# Fitting a nanobody to the helices of a MarR-type protein

The site on this target, an HTH marR-type domain-containing protein from Bacteria candidate phyla, posed a problem of mixed chemistry. Its helices carried leucines, valines and phenylalanines among charged and polar side chains. A binder had to cover the oily patches while leaving nearby polar groups with either water or a partner.

The target sequence: MEFILQHKSDALLRDSLGVGFGQVQIMQALHRSVPLSQRTVASKLYQTEANVSRQLQLLKKKGLVSITRNRKDKRLRETALTAKGQKVFQKCEKILSAQHKELLKLLDDREVKAFDRAVSHLLKAL

The starting nanobody, 116 residues long: EVQLVESGGGLVQAGGSLRLFCAASGFTISDYETAWLRQAPGKRREWVALILIYGDTDYADSVKDRFTISRDNAKNTVSLQMNSLKPEDTAIYFCARLDLFGNPLWGQGTQVTVSS

This is the structural model for those sequences.
Amino acid sequence: MEFILQHKSDALLRDSLGVGFGQVQIMQALHRSVPLSQRTVASKLYQTEANVSRQLQLLKKKGLVSITRNRKDKRLRETALTAKGQKVFQKCEKILSAQHKELLKLLDDREVKAFDRAVSHLLKAL
Amino acid sequence: EVQLVESGGGLVQAGGSLRLFCAASGFTISDYETAWLRQAPGKRREWVALILIYGDTDYADSVKDRFTISRDNAKNTVSLQMNSLKPEDTAIYFCARLDLFGNPLWGQGTQVTVSS
């Protein structure tokens, strides 16, 4: 179920806004955050620095992130969402919320209760 | 914009009561499980209370019978009623929910301070 939903979400996001699901996760980490290093973004998402670096360059080409030098060490790069990136991210959140609601319509009461139990364990571990 | 905003924190005497609110915008809160968590200075964050999609609730042992989580679908909010407060309840309180992919959404938190 999760894997199928990820593929559907990726397709909808790409078709509507030109970004993939993994790119949206990076944008989520940057949303309302101080500028972050690539290492910090990778740590927050449990991803490799190489993958994050590649995705950040793609997002930069789309005008959705900015990458600037750290003031104290100009060899270091920090990333933040641009104004365009903030607006695109907000639209992505609306799409994902609508998909969540549609999924709940497909589940019967027993299935929702099983989903509730699984999510409760995850929430307790935050 | 999709967000959670906590409110209702403040300073209260031990034994007193306080009600926290978690307001959702950009999504329907009843479509999601919602948790309250708290973090005291120098401590790890801990869960406090949960409300599930169908309304079932669960509580950490340390707050059981003193705290009550509830949801108001018309106002799109979740609240935490805190009674018989103790100094050890002093913390920043956060509400959170997960999407289907396990990505959390947090509020900024609201400070609760219980003086002895």

All structures and outcomes described here were predicted by computation, and none was measured. Residues are numbered sequentially along each chain, without an antibody numbering scheme. Each step was made on the best design so far, and its substitutions were carried forward only if they improved on it.

## CDR1 and its neighbouring loops

Step 1 substituted Y to E at position 32 and L to V at position 50. The takeaway was that predicted binding deteriorated. Binder Y32, in CDR1, had rested against target H100, while binder L50, in CDR2, had covered target S120, L123 and K124. The variant could not be placed reliably on the target, so its contacts were unknown. Both substitutions removed nonpolar surface, which may have loosened the fit.

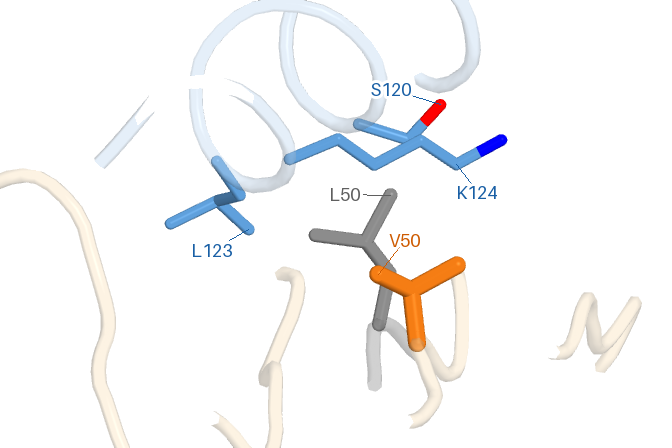
L to V at position 50 near target S120, L123 and K124, with the old side chain gray, the new one orange and target residues blue. The close-ups each come from a single predicted structure, whose polar contacts are dashed; the discussion ignores those that don't recur across predictions.

Step 2 combined Y to S at position 32, F to M at position 101 and N to R at position 103. This variant was predicted to be a weaker binder than the best design so far. It gave up the ring against target H100 and a CDR3 ring against target F21 and L96, whereas binder N103 had only grazed target Q28. Again no dependable arrangement emerged, so lost aromatic packing was only a plausible cause.

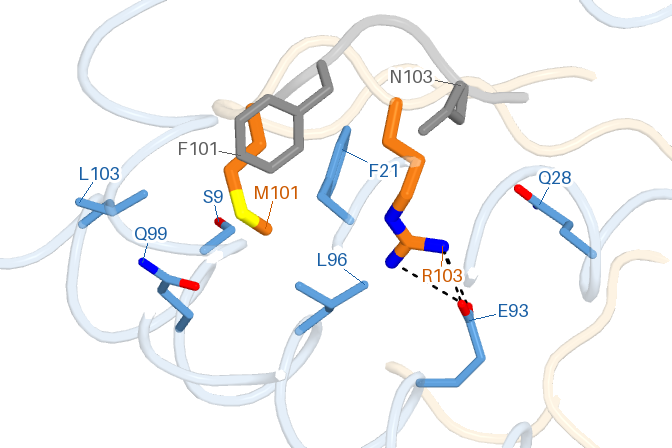
F to M at position 101 and N to R at position 103, with target F21, Q28, E93 and L96.

Step 3 made D to E at position 31 and P to I at position 104. The model left the nanobody better able to bind, and both were kept. In CDR1, binder E31 preserved the salt bridge to target K101, the backbone hydrogen bond to target H100 and the contact with target L104. In CDR3, isoleucine lay against target L126, as proline had. These similar contacts explained little, though a new salt bridge between binder R97 and target E93 suggested a useful adjustment elsewhere.

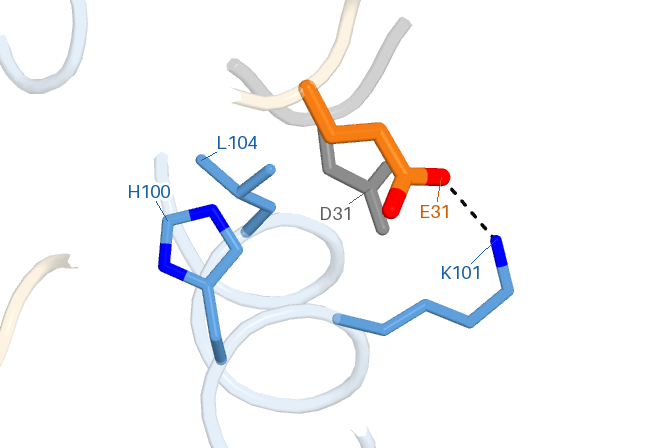
D to E at position 31, with target H100, K101 and L104.

Step 4 brought Y to T at position 32, L to W at position 50 and L to Y at position 52. Together they made for a worse binder in the prediction. The nanobody sat differently, and its T32 found no steady partner to replace target H100. The leucines had touched target K124 and D116, but binder W50 now met target S97, K101 and L104, and binder Y52 lay by target E93, K94 and S97. The set may not have fitted the original arrangement.

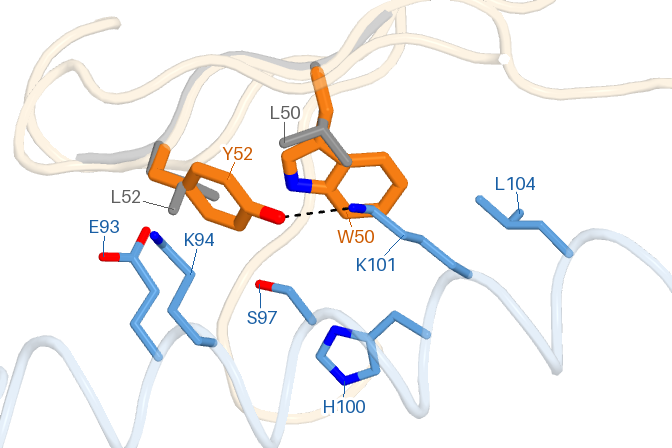
L to W at position 50 and L to Y at position 52, with the old binder laid onto the new pose beside target E93, S97, K101 and L104.

Step 5 paired L to Y at position 52 with D to H at position 99. The change seemed to do little to predicted binding. Binder Y52 extended the contact with target D116 to R117 and S120, hydrogen bonding to the serine. Binder H99 stayed against target H100 and bonded to the backbone of target L96. Losses elsewhere, including the salt bridge to target K101, may have cancelled these gains, and neither substitution was kept.

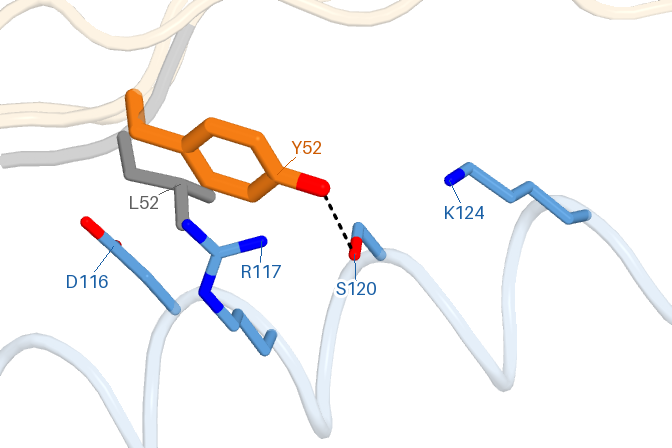
L to Y at position 52, with target D116, R117, S120 and K124.

## The surface from target S97 to V119

Step 6 made Y to F at position 54, L to F at position 100 and F to G at position 101. There was reason to expect stronger binding, and all three were carried forward. Binder L100 had by now settled among target H100, L103, L104, L107 and F115. Phenylalanine met the same residues and reached target V119, plausibly filling this largely hydrophobic pocket more completely.

Binder F54 stayed against target D109, V112 and K113 without the tyrosine's hydrogen bonds. Binder G101 kept a backbone hydrogen bond to target Q6 but surrendered the ring's contacts, including target L5 and F21. The gain belonged to the set and could have concealed a cost at one position.

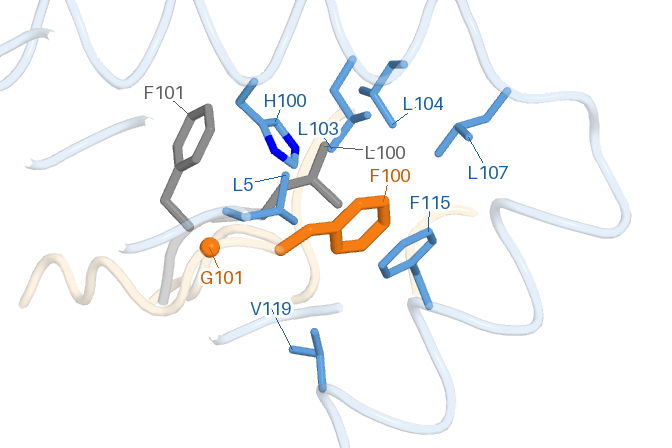
L to F at position 100 and F to G at position 101, with target L5, H100, L103, L104, L107, F115 and V119.

Step 7 tried L to N at position 52, F to Y at position 100 and G to N at position 101. Predicted binding held roughly steady, so the design stayed as it was. Binder Y100 occupied the same pocket and added hydrogen bonds to target D116 and the backbone of target V112. Binder N52 drew back from target D116, and N101 simply retained the bond to target Q6. Burying a hydroxyl costs its interactions with water, which the new bonds may only have repaid.

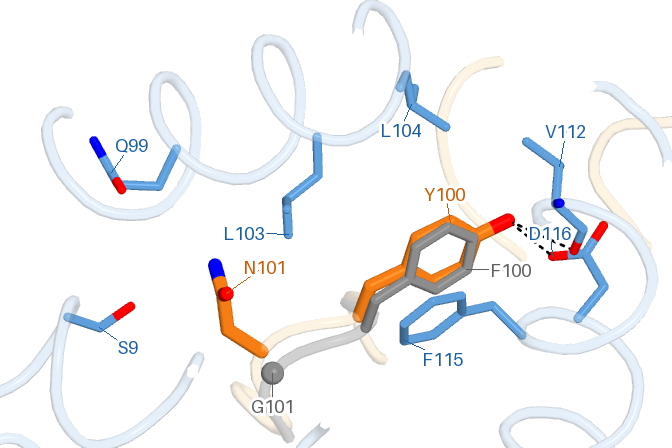
F to Y at position 100 and G to N at position 101, with target L104, V112, F115 and D116.

Step 8 substituted F to S at position 27 and T to S at position 28. In computed binding, the variant was hardly different from the best design so far, and it was set aside. These CDR1 residues had only brushed target S97 and K101, respectively. Binder S27 still brushed target S97, and S28 had no consistent partner, so there was probably little to lose at this edge.

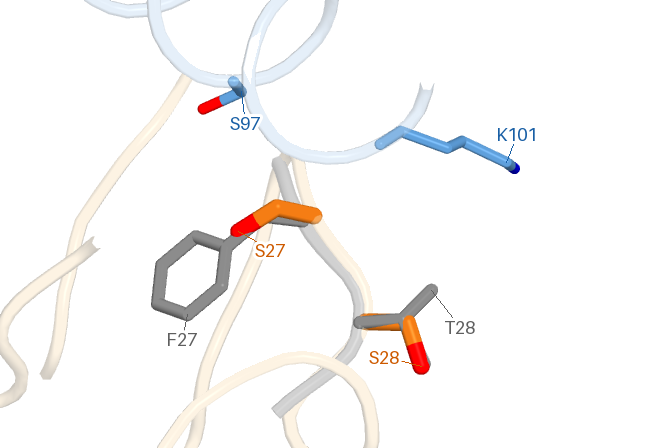
F to S at position 27 and T to S at position 28, with target S97 and K101.

## The tip of CDR2

Step 9 made I to P at position 53 and F to L at position 54. The variant was predicted to be far less able to bind. Binder I53 had touched target V112 and D116, with a backbone hydrogen bond to the latter, while F54 had covered target D109, V112 and K113. Both replacements turned up elsewhere, P53 by target E93 and L54 among target H31, F89, Q90 and E93. Proline restricts the backbone and lacks an amide hydrogen, so it may have disrupted the loop's fit.

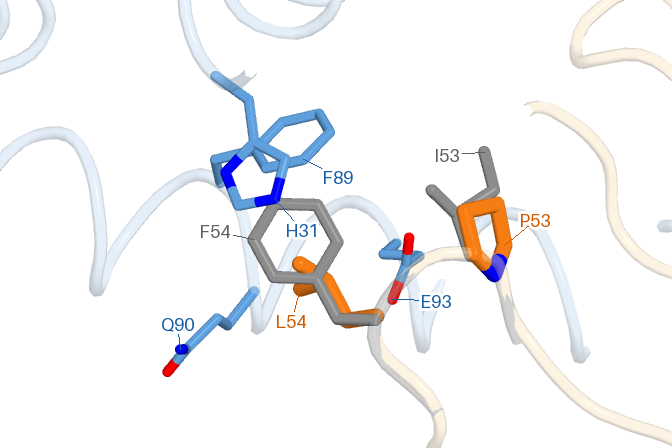
I to P at position 53 and F to L at position 54, with the old binder laid onto the new pose beside target H31, F89, Q90 and E93.

Step 10 combined I to Y at position 53, F to W at position 54 and N to S at position 103. Against this target, they made for a far worse modelled binder. No trustworthy complex was obtained. The larger rings may have crowded the surface around target V112. Serine may also have been too short to replace binder N103, which had touched target F21 and L96 and hydrogen bonded to target Q25 and E93.

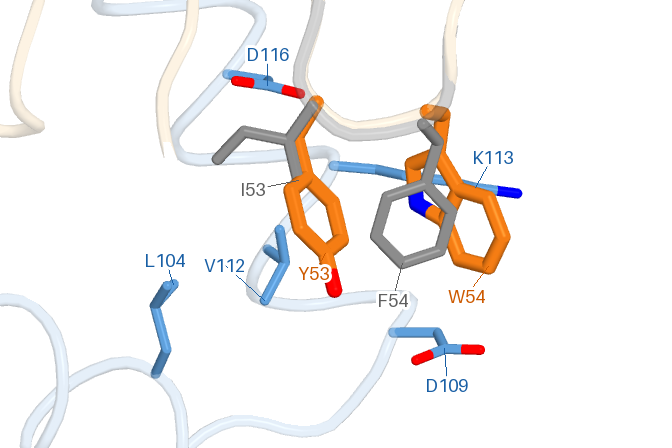
I to Y at position 53 and F to W at position 54, with the variant laid onto the earlier pose beside target D109, V112, K113 and D116.

Step 11 brought Y to D at position 32, L to W at position 52 and F to G at position 54. The change seemed to hurt predicted binding badly. The old side chains had met target H100, target D116 and the patch around target V112, respectively, and the new ones could not be located with confidence. Removing rings from both CDR1 and CDR2 probably took away support, although the tryptophan could also have contributed.

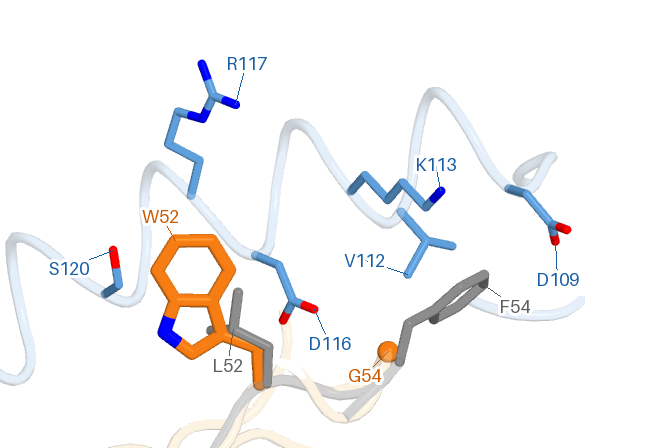
L to W at position 52 and F to G at position 54, with the variant laid onto the earlier pose beside target V112, K113, D116 and S120.

## CDR3 and the target's C-terminal helix

Step 12 made L to F at position 52, N to Q at position 103 and I to V at position 104. Binding was expected to be neither much stronger nor much weaker, and none was kept. Binder F52 added target S120 to its contact with D116, and Q103 preserved the hydrogen bonds to target Q25 and E93. The shorter V104 only skimmed target L126. Each substitution conserved its position's polar or nonpolar character, which probably limited the effect.

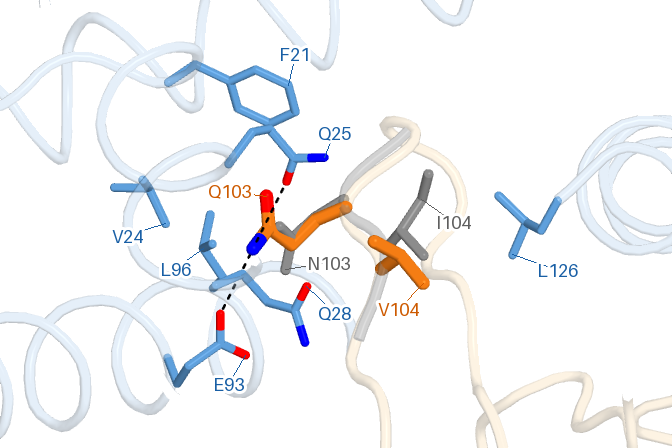
N to Q at position 103 and I to V at position 104, with target F21, Q25, E93, L96 and L126.

Step 13 paired L to H at position 98 with I to Y at position 104. The takeaway was that computed binding held about steady, leaving the design unchanged. Binder H98 kept target V119 but traded L122 and L123 for F115, while Y104 rested on target L126 as isoleucine had. Contacts appeared to have been redistributed without net benefit.

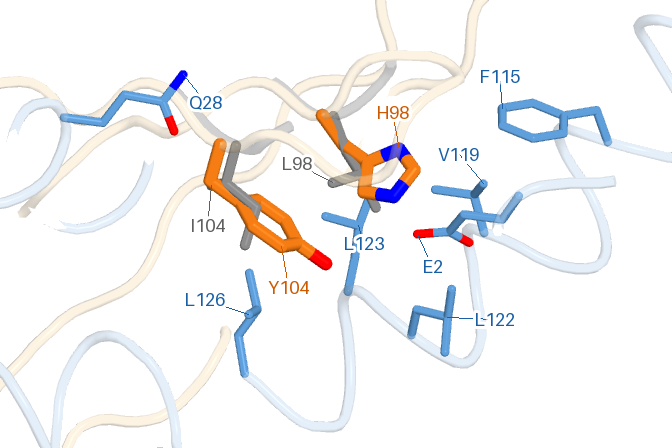
L to H at position 98 and I to Y at position 104, with target F115, V119, L122, L123 and L126.

Step 14 substituted E to W at position 33 and G to I at position 101. This variant was predicted to be a stronger binder than the best design so far, and it took over that role. Binder E33 had held a negative charge close to the negative target D116. Tryptophan removed that repulsion, hydrogen bonded to the aspartate and lay against target F115 and V119. An indole, with its broad nonpolar face and NH donor, suited such a mixed surface.

Binder I101 retained glycine's backbone bond to target Q6 and added packing against target Q6, F21, L96 and Q99. Either substitution could have helped, and their shares were not separated.

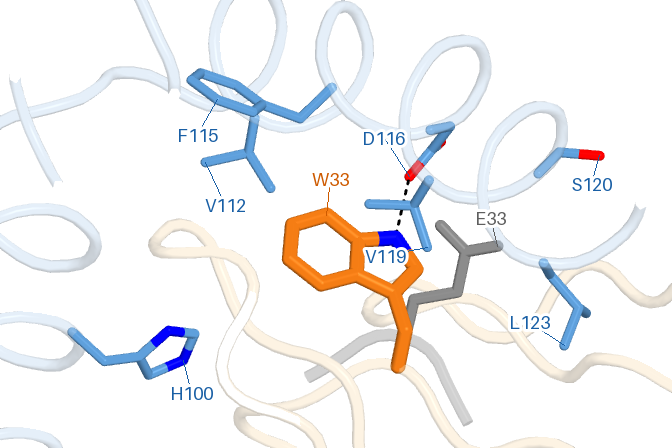
E to W at position 33, with target F115, D116, V119, S120 and L123.

## The CDR3 tip between target Q6 and H100

Step 15 made W to S at position 33, F to I at position 100 and G to Q at position 102. In the model, these left the nanobody less able to bind. Binder S33 still bonded to target D116 but lost F115, and binder I100 no longer reached target L104, L107 or V112. Binder Q102 gained a hydrogen bond to target Q6 and contact with L122, apparently too little to offset the lost hydrophobic packing.

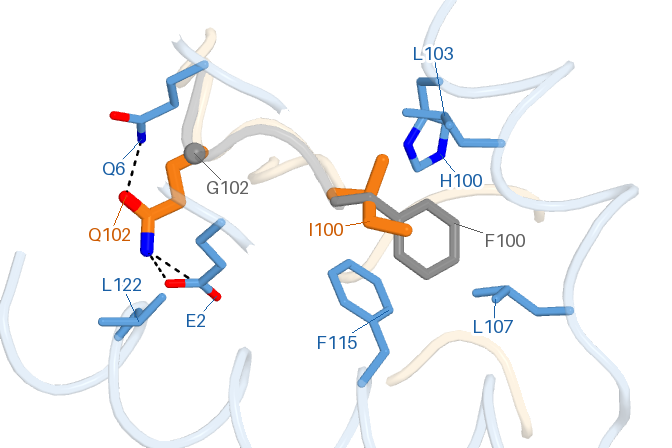
F to I at position 100 and G to Q at position 102, with target Q6, H100, L103, L107, F115 and L122.

Step 16 tried F to L at position 100 and I to G at position 101. The pair made for a worse predicted binder. Leucine kept most of the pocket contacts but lost target V112, while glycine only grazed target Q6 and F21 and left L96 and Q99. Binder W33 was still present, which suggested that these CDR3 side chains together made a contribution of their own.

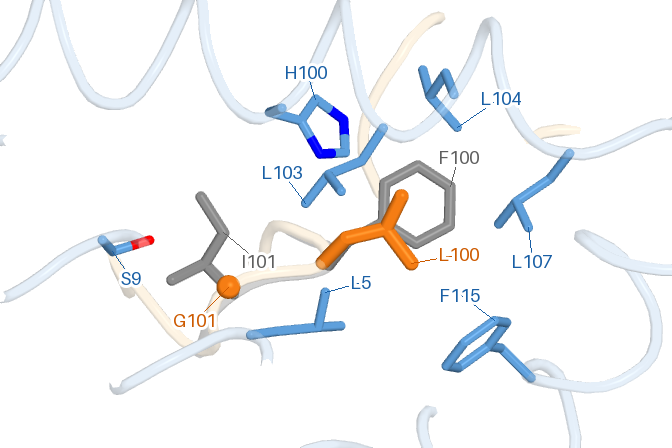
F to L at position 100 and I to G at position 101, with target L5, H100, L103, L104, L107 and F115.

Step 17 paired I to S at position 53 with G to A at position 102. There was reason to expect far weaker binding. Binder I53 had by then only lightly touched target L104 and V112, and serine gained a hydrogen bond to target D116. Alanine made firmer contact with target E2, while binder F100 lost target V112. These small shifts did not explain so large a decline, though altered loop shape was a possibility.

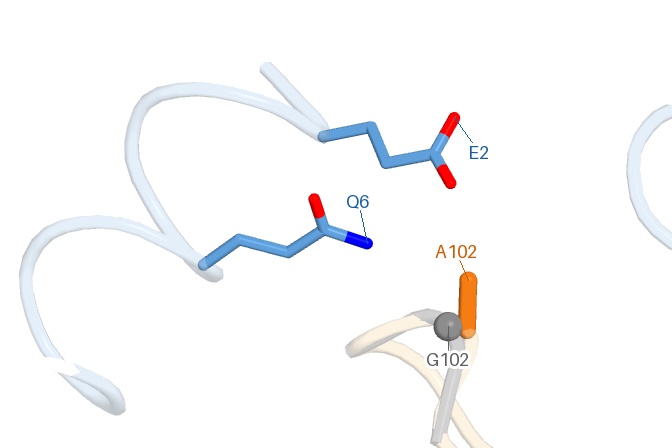
G to A at position 102, with target E2 and Q6.

Step 18 made D to H at position 99 and I to A at position 101. The change seemed to hurt greatly in the prediction. Binder H99 stayed by target H100 and bonded to the backbone of target L96, as in step 5. Binder A101 touched target L5 and F21 but lost the packing against Q6, L96 and Q99. Because histidine had been tolerated earlier, alanine was the likelier cause, although the surrounding sequence had since changed.

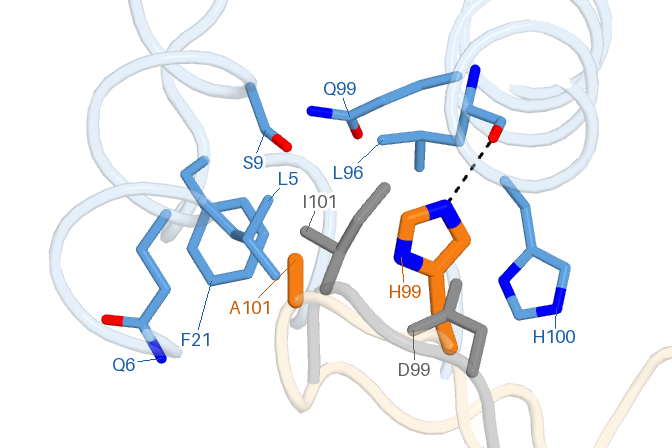
D to H at position 99 and I to A at position 101, with target L5, Q6, F21, L96, Q99 and H100.

## The interface as a whole

The best design overall came from step 14 and was predicted to bind far better than the start. It carried D to E at position 31, E to W at position 33, Y to F at position 54, L to F at position 100, F to I at position 101 and P to I at position 104.

Its sequence: EVQLVESGGGLVQAGGSLRLFCAASGFTISEYWTAWLRQAPGKRREWVALILIFGDTDYADSVKDRFTISRDNAKNTVSLQMNSLKPEDTAIYFCARLDFIGNILWGQGTQVTVSS

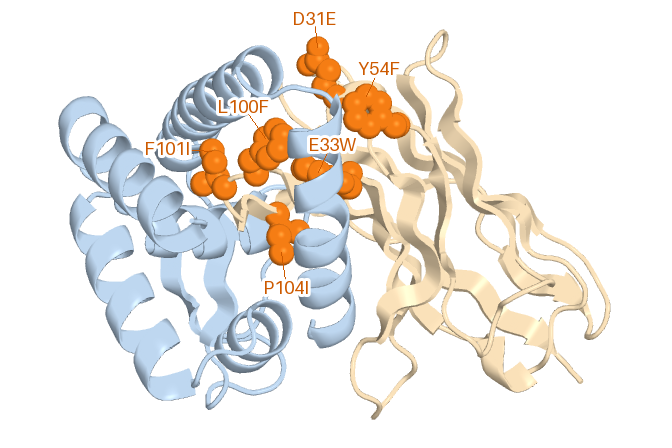
The whole final complex, with the target pale blue, the binder pale orange and side chains that differ from the start as orange spheres.

The predictions favored a hydrophobic centre with well-placed polar partners. On the binder, that meant an aromatic ring at position 100 for the pocket around target L104 and F115, tryptophan at 33 beside target D116, and isoleucine at 101 against target F21 and L96. Around these sat phenylalanine at 54 on target V112, an amide at 103 for target Q25 and E93, and framework residues covering target L123 and L126. Binder positions 27, 28, 52, 98 and 104 accepted some variation.

The predictions disfavored every variant that replaced binder Y32, L50, I53 or G102, and those that shrank W33, F100 or I101. Since substitutions always came in groups, these were patterns without proof for any single residue. Extra hydrogen bonds were no reliable route to improvement. The favored design filled the nonpolar patches, preserved the CDR2 tip and avoided a negative charge facing target D116.